What a nanobody needs to bind UPF0235 protein EON83_01945

The bacterial UPF0235 protein EON83_01945 mixes charged and hydrophobic side chains on a small surface. A binder has to cover the greasy groups while compensating the polar ones for the water they lose. Which side chains strike that balance?

Target sequence: MKTIQVKVKPNARTSSLQEPSEGTVWLAQLKSPPVDGKANAELIALVARHFGQPKSTVSLKSGATGRLKLVQIAEV

Starting nanobody: EVQLVESGGGLVQPGGSLRLSCAASGFTAEYYPMSWVRQAPGKGLEWIGRINIFDSTDYNPSLKSLVTISRDNSKNTLYLQMNSLRAEDTATYYCARTVAYDDSDGYLYYYYEYWGQGTTVTVSS

Here is the predicted structure of the unmutated complex.
Amino acid sequence: MKTIQVKVKPNARTSSLQEPSEGTVWLAQLKSPPVDGKANAELIALVARHFGQPKSTVSLKSGATGRLKLVQIAEV
Amino acid sequence: EVQLVESGGGLVQPGGSLRLSCAASGFTAEYYPMSWVRQAPGKGLEWIGRINIFDSTDYNPSLKSLVTISRDNSKNTLYLQMNSLRAEDTATYYCARTVAYDDSDGYLYYYYEYWGQGTTVTVSS
């Protein structure tokens, strides 16, 4: 089980995930608007693709704030 | 800048062993699935194996008994240990940063995002 913190930037031109350059917080750029479901689904797919894991192993945990998400990646 | 540099290739006799290295820079290799592939002269690419973010490995069944993939996260470096080498193992060996996609049928589909320049292994008497 790995857990990462991700700062989410919705309505971006690209869909990308950047590992931290400083500290421990990842940056996700999402094309999806910040409406429920769409941005979350894009983030799950992006993390799964990045870490090479099935989407079913990736879950979003309740975050402390809307700007930060906790994302868990389980081993199958 | 993402960069992968393979090293450790050379001439080795049949039955010998060799360890290849893949030094990663511009990214933290621990957080990516990484693959080894090879290409023999005049042949297509052959997948050797992959190591995931949990250090679990998956190998080409035809090579599984001959190879071991490992990673040293403190050196940001991937390794390929090869044993009992044969003339048919003569090839250029590449490491690659790998991504996975679920298709609509639930299969994981692997794609090589970045490649090294390769290191050449020649198995000859």

All structures and binding effects here are computed, and none comes from an experiment. Residues are numbered sequentially along each chain, without an antibody scheme. Every substitution is in the binder, and each mutant is made from and compared with the best design so far, initially the starting nanobody.

1. Q: What happens with Phe54 to Met in CDR2 and Asp102 to Arg in CDR3? A: The mutant is predicted to bind worse and is set aside. It trades an aromatic ring for a flexible chain and reverses a charge. Neither it nor the starting design can be placed reliably on the target, so contacts cannot explain the decline.

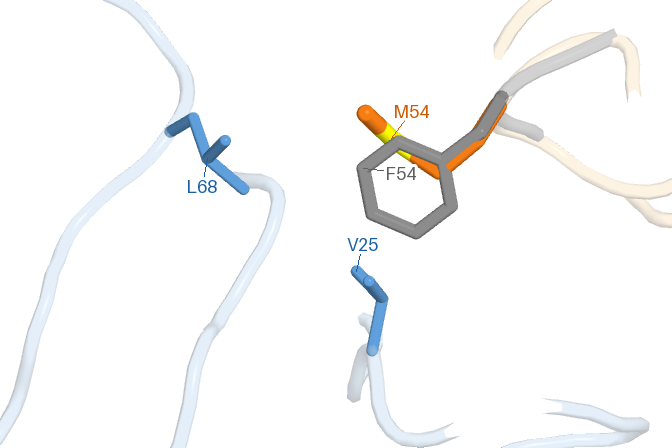
Phe54 to Met near target Val25 and Leu68, with the old binder overlaid on the new pose (old side chain gray, new orange, target residues blue). Dashes in these pictures mark polar contacts in a single prediction; the description keeps to bonds found in a majority of the models.

2. Q: Does Thr98 to Ser in CDR3 make a difference? A: Predicted affinity is essentially unchanged, and the starting design stays. Serine keeps the hydroxyl and drops a methyl group, and the binding geometry remains uncertain.

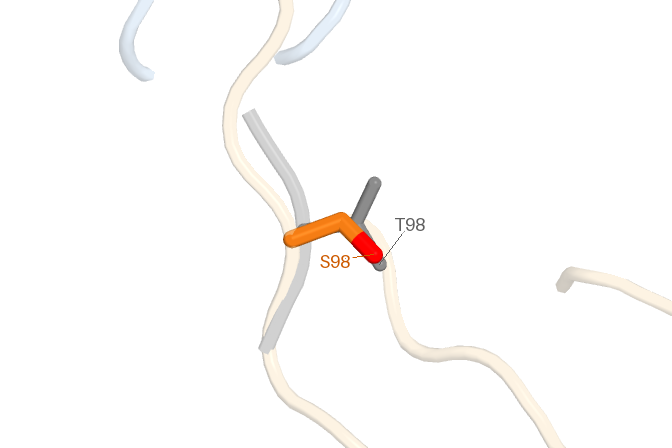
Thr98 to Ser, with no target residue close enough to draw.

3. Q: What about Ile53 to Val in CDR2? A: This mutant is expected to be a stronger binder and becomes the best design so far. A credible complex now emerges, with Val53 resting against target Lys2 and Phe51. Valine keeps the branched, hydrophobic character of isoleucine with one carbon fewer, so it may fit where the longer chain is crowded.

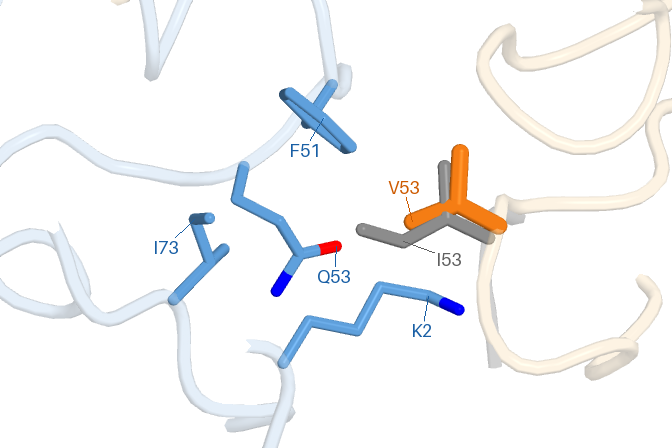
Ile53 to Val beside target Lys2, Phe51, Gln53 and Ile73.

4. Q: What follows from Tyr31 to Leu in CDR1, with Ala100 to Asn and Leu108 to Ile in CDR3? A: Predicted affinity decreases sharply, and none is kept. Beforehand, Tyr31 lies against target Glu19 and Trp26, and Leu108 against target Pro54. Ala100 sits on target Gly52 and forms a backbone-to-backbone hydrogen bond with target Arg49. The mutant has no dependable placement. Losing the ring, crowding the paired backbones or moving the leucine's branch could each be responsible.

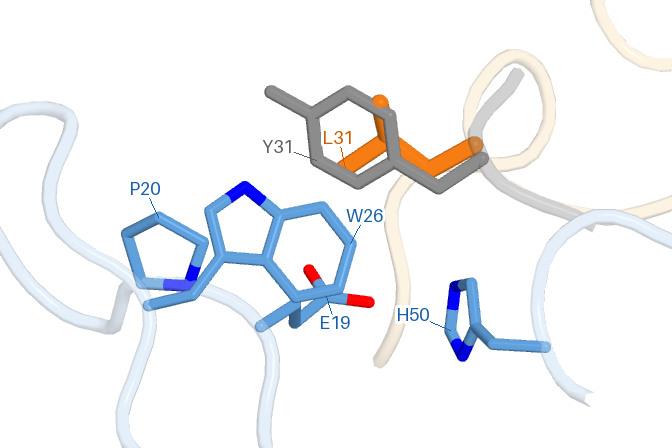
Tyr31 to Leu beside target Glu19, Pro20, Trp26 and His50.

5. Q: How does the binder respond to Tyr31 to Val, Ser56 to Asn in CDR2, and Asp102 to Leu? A: It is predicted to bind far worse, so the mutant is dropped. In the best design so far, binder Ser56 hydrogen-bonds to target Glu75, while Asp102 leans on target Lys55 and hydrogen-bonds to its backbone. Afterward, the complex is ill defined. Leucine's side chain cannot accept that bond, and valine offers target Trp26 less surface than tyrosine, but the individual effects are not separated.

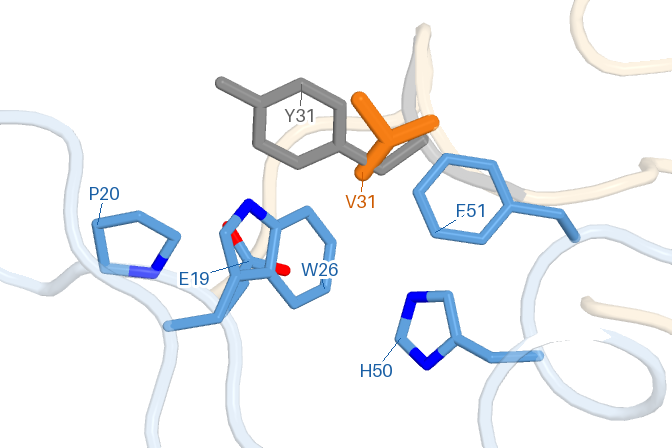
Tyr31 to Val, overlaid on the earlier pose, near target Glu19, Trp26 and His50.

6. Q: What does Asp55 to Ile in CDR2 do? A: The mutant is expected to be a much weaker binder and is not retained. Asp55 has no lasting contact with the target, yet with isoleucine the binder's position becomes uncertain. The contacts do not explain this result.

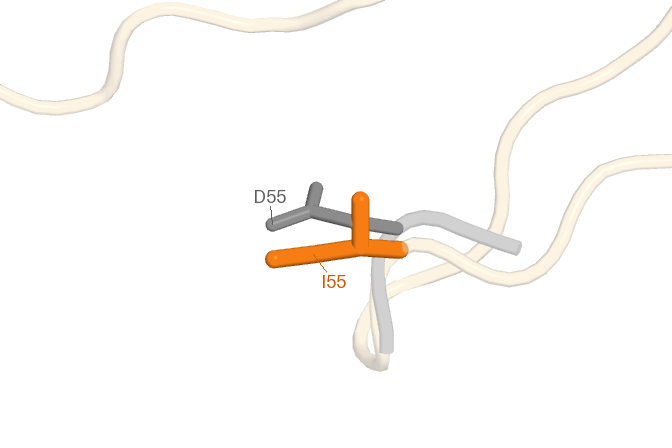
Asp55 to Ile, with no target residue within drawing range.

7. Q: And Pro33 to Leu in CDR1? A: Predicted affinity stays about level, so the best design so far keeps proline. Pro33 nestles against target Phe51 and Gly52, whereas Leu33 only grazes target His50 and Gly52. Meanwhile, binder Tyr31 gains a backbone hydrogen bond to target His50. The new bond may offset the looser packing.

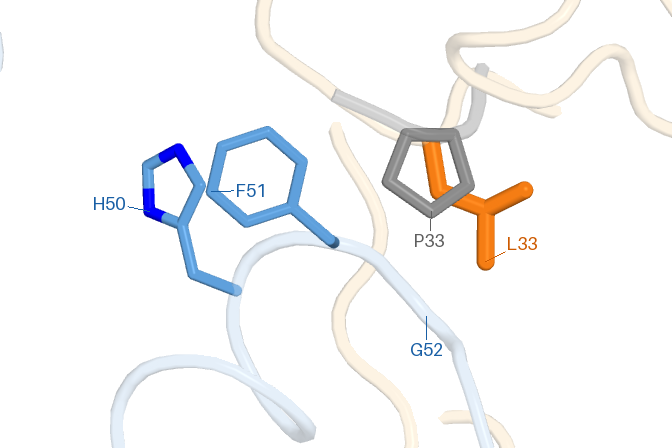
Pro33 to Leu beside target His50, Phe51 and Gly52.

8. Q: What is the effect of Leu108 to Ser? A: Predicted affinity decreases steeply, and leucine stays. Leu108 covers target Pro54, and with serine no convincing complex forms. Proline's ring presents a hydrocarbon surface, which a small polar side chain probably cannot shield from water as leucine does.

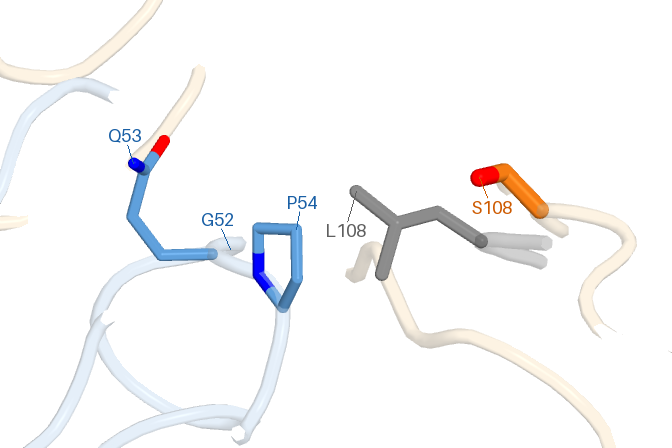
Leu108 to Ser beside target Gly52, Gln53 and Pro54.

9. Q: What if Glu30 to Gln in CDR1 is combined with Pro33 to Leu and Asp55 to Ile? A: The mutant is predicted to bind better, and all three join Val53 in the best design so far. Glu30 brushes target Lys2, whereas Gln30 has no persistent partner. Leu33 again trades proline's packing for glancing contact with target His50 and Gly52, and position 55 still makes no steady contact. Elsewhere, binder Tyr31 gains packing with target Pro20 and the backbone bond to target His50, and binder Tyr32 settles against target Glu19. Binder Val53 loses target Lys2, and binder Phe54 loses target Met1 and Gln53. The grip seems to shift toward CDR1. Since Pro33 to Leu alone is neutral and Asp55 to Ile alone is very unfavorable, context appears to matter, and no single substitution can take the credit.

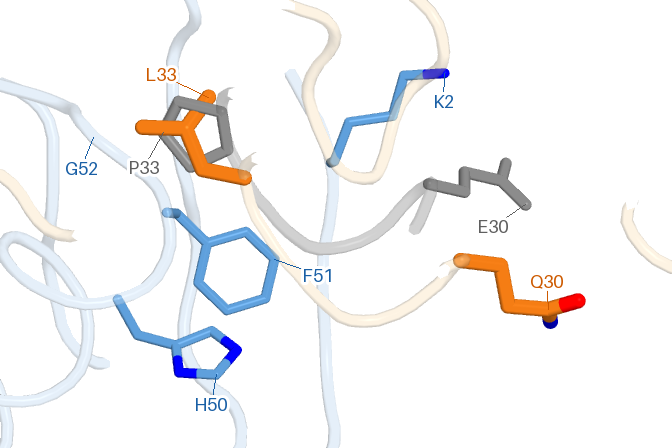
Pro33 to Leu and Glu30 to Gln near target Lys2, His50, Phe51 and Gly52.

10. Q: How do Tyr32 to Phe, Ala100 to Ile and Tyr110 to Trp fare together? A: A far weaker binder is expected, and they are discarded. Tyr32 lies against target Glu19 and His50 and hydrogen-bonds to the glutamate. Ala100 pairs backbones with target Arg49, and Tyr110 in CDR3 skims target Gly52. The mutant cannot be positioned with confidence. Phenylalanine lacks the hydroxyl for bonding to Glu19, and the two larger side chains may crowd Gly52, though any one of these might suffice.

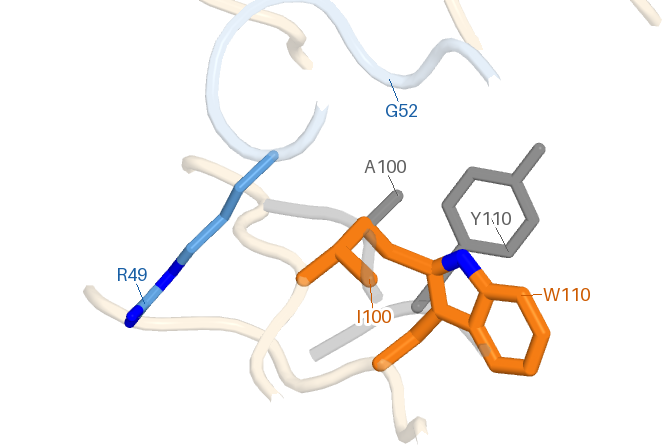
Ala100 to Ile and Tyr110 to Trp, overlaid on the earlier pose, near target Arg49 and Gly52.

11. Q: What comes of Tyr101 to Asp and Gly106 to Asn, both in CDR3? A: Predicted affinity increases greatly, and both are carried forward. Tyr101 rests on target Arg49 and hydrogen-bonds to it, while Asp101 forms a salt bridge with that positive side chain. Gly106 has no steady partner, but Asn106 meets target Pro54 and hydrogen-bonds to target Ser56. Binder Leu108 also gains contact with target Gly52. Charge pairing and the amide's added reach plausibly both help, although their shares are unknown.

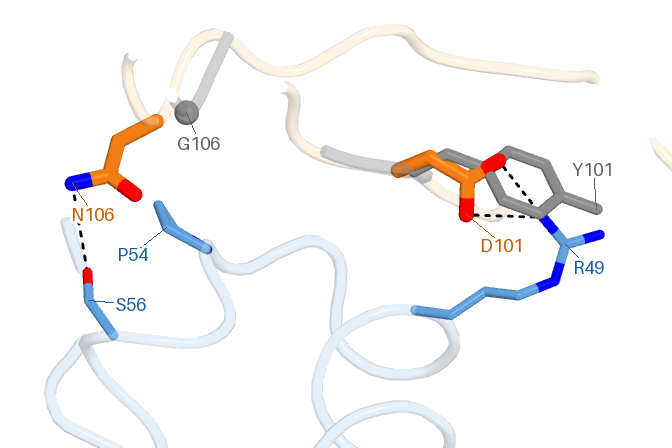
Tyr101 to Asp and Gly106 to Asn beside target Arg49, Pro54 and Ser56.

12. Q: Where does Thr98 to Leu lead? A: The mutant is predicted to bind worse, so threonine remains. Thr98 lightly touches target His50, and Leu98 keeps no regular contact, although binder Phe54 regains target Gln53. These small changes hardly explain the outcome. Given that serine is tolerated in the starting design, a small polar residue may better support this loop.

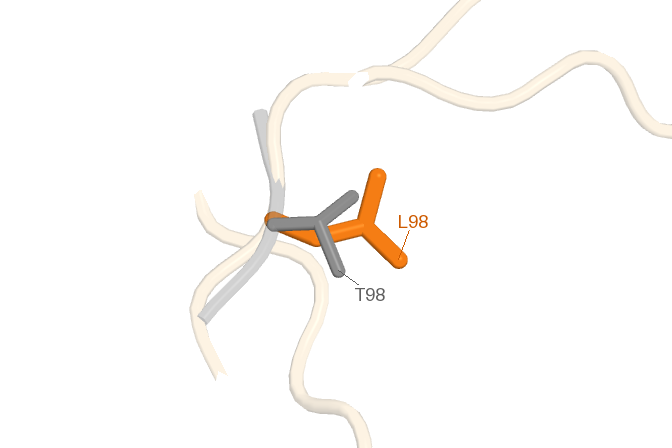
Thr98 to Leu, with no target residue near enough to show.

13. Q: What results from Tyr31 to Ile, Tyr32 to Phe and Asn106 to Ser? A: There is a large decrease in predicted affinity, and none is adopted. Before the change, Tyr31 spans target Glu19, Pro20 and Trp26, Tyr32 bonds to target Glu19, and Asn106 bonds to target Ser56. After it, no trustworthy arrangement emerges. Every aliphatic replacement for Tyr31 so far accompanies a large loss, suggesting that the broad ring matters, but each comes with other substitutions.

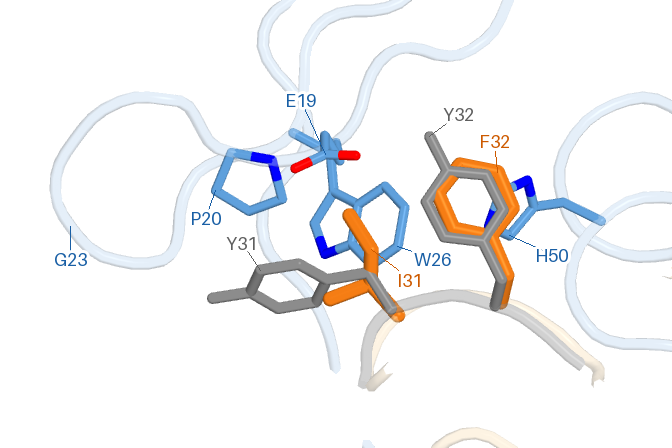
Tyr31 to Ile and Tyr32 to Phe, overlaid on the earlier pose, near target Glu19, Pro20, Trp26 and His50.

14. Q: How about Phe54 to Tyr with Tyr110 to Leu? A: This pair is predicted to bind much worse and is left behind. Phe54 sits among target Lys2, Phe51, Ile73 and Glu75, while Tyr110 just reaches target Gly52. The mutant's contacts cannot be assigned reliably. A hydroxyl may be costly to bury beside the hydrophobic Phe51 and Ile73, but losing the ring at position 110 could equally be the cause.

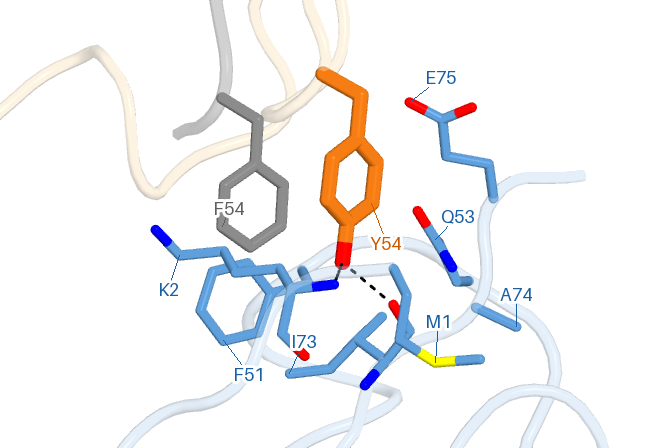
Phe54 to Tyr among target residues including Lys2, Phe51, Ile73 and Glu75.

15. Q: What does Val99 to Glu in CDR3 bring? A: Predicted affinity decreases markedly, and valine is retained. Val99 presses against target Arg49, and with glutamate the binder has no well-defined seat. An opposite charge nearby does not guarantee a salt bridge. Arg49 already pairs with binder Asp101, so another acid may sacrifice nonpolar packing while crowding negative charges within the loop.

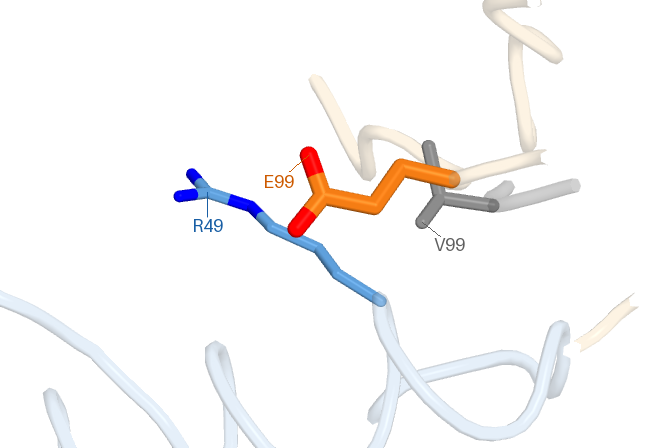
Val99 to Glu beside target Arg49.

16. Q: What happens with Tyr110 to Ser? A: The mutant is expected to be a far weaker binder, and tyrosine stays. Tyr110 makes only marginal contact with target Gly52, yet serine leaves the whole placement in doubt. So slight a contact cannot account for this. The ring may instead brace CDR3, in a way that leucine and tryptophan, tried only in combinations, might also fail to match.

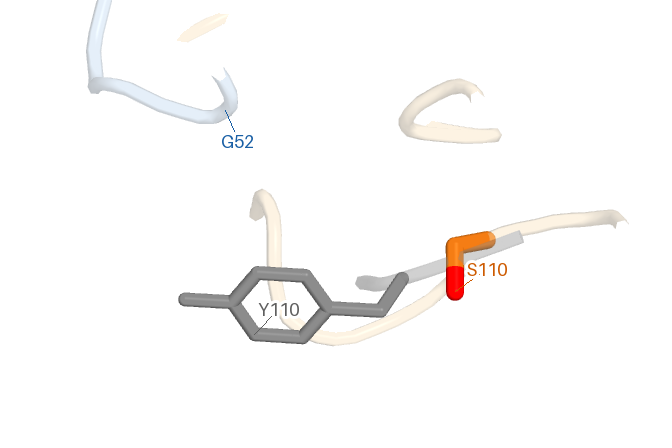
Tyr110 to Ser near target Gly52.

The best design overall is mutant 11, which has a confidently modelled interface and is predicted to bind far better than the start. It carries Glu30 to Gln, Pro33 to Leu, Ile53 to Val, Asp55 to Ile, Tyr101 to Asp and Gly106 to Asn.

Final sequence: EVQLVESGGGLVQPGGSLRLSCAASGFTAQYYLMSWVRQAPGKGLEWIGRINVFISTDYNPSLKSLVTISRDNSKNTLYLQMNSLRAEDTATYYCARTVADDDSDNYLYYYYEYWGQGTTVTVSS

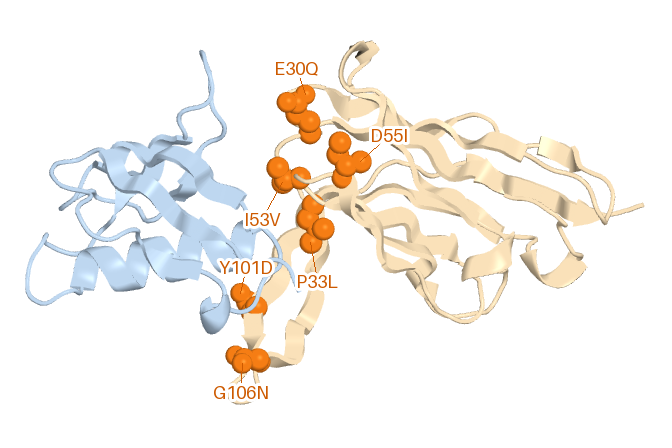
The final complex, with the target pale blue, the binder pale orange and side chains that differ from the start as orange spheres.

What, then, does this target want? In CDR1, the predictions favor tyrosines at 31 and 32, the first covering target Pro20 and Trp26 and the second joining binder Thr28 in hydrogen bonding to target Glu19. In CDR2, they favor compact Val53 and aromatic Phe54 against target Phe51, with the binder's polar Asn52 and Ser56 bonding to target Glu75.

In CDR3, the favored design meets target Arg49 with nonpolar Val99, the backbone of small Ala100 and acidic Asp101. Binder Asp102 forms a salt bridge with target Lys55, binder Asn106 offers an amide to target Ser56, and the binder's hydrophobic Leu108 covers target Pro54.

The predictions argue against leucine at binder position 98, glutamate at 99 and serine at 108 or 110. Less certainly, they discourage replacing the CDR1 tyrosines or enlarging Ala100. They also favor caution where direct contact is slight or absent, as at binder positions 110 and 55, because such residues can still strongly affect predicted affinity.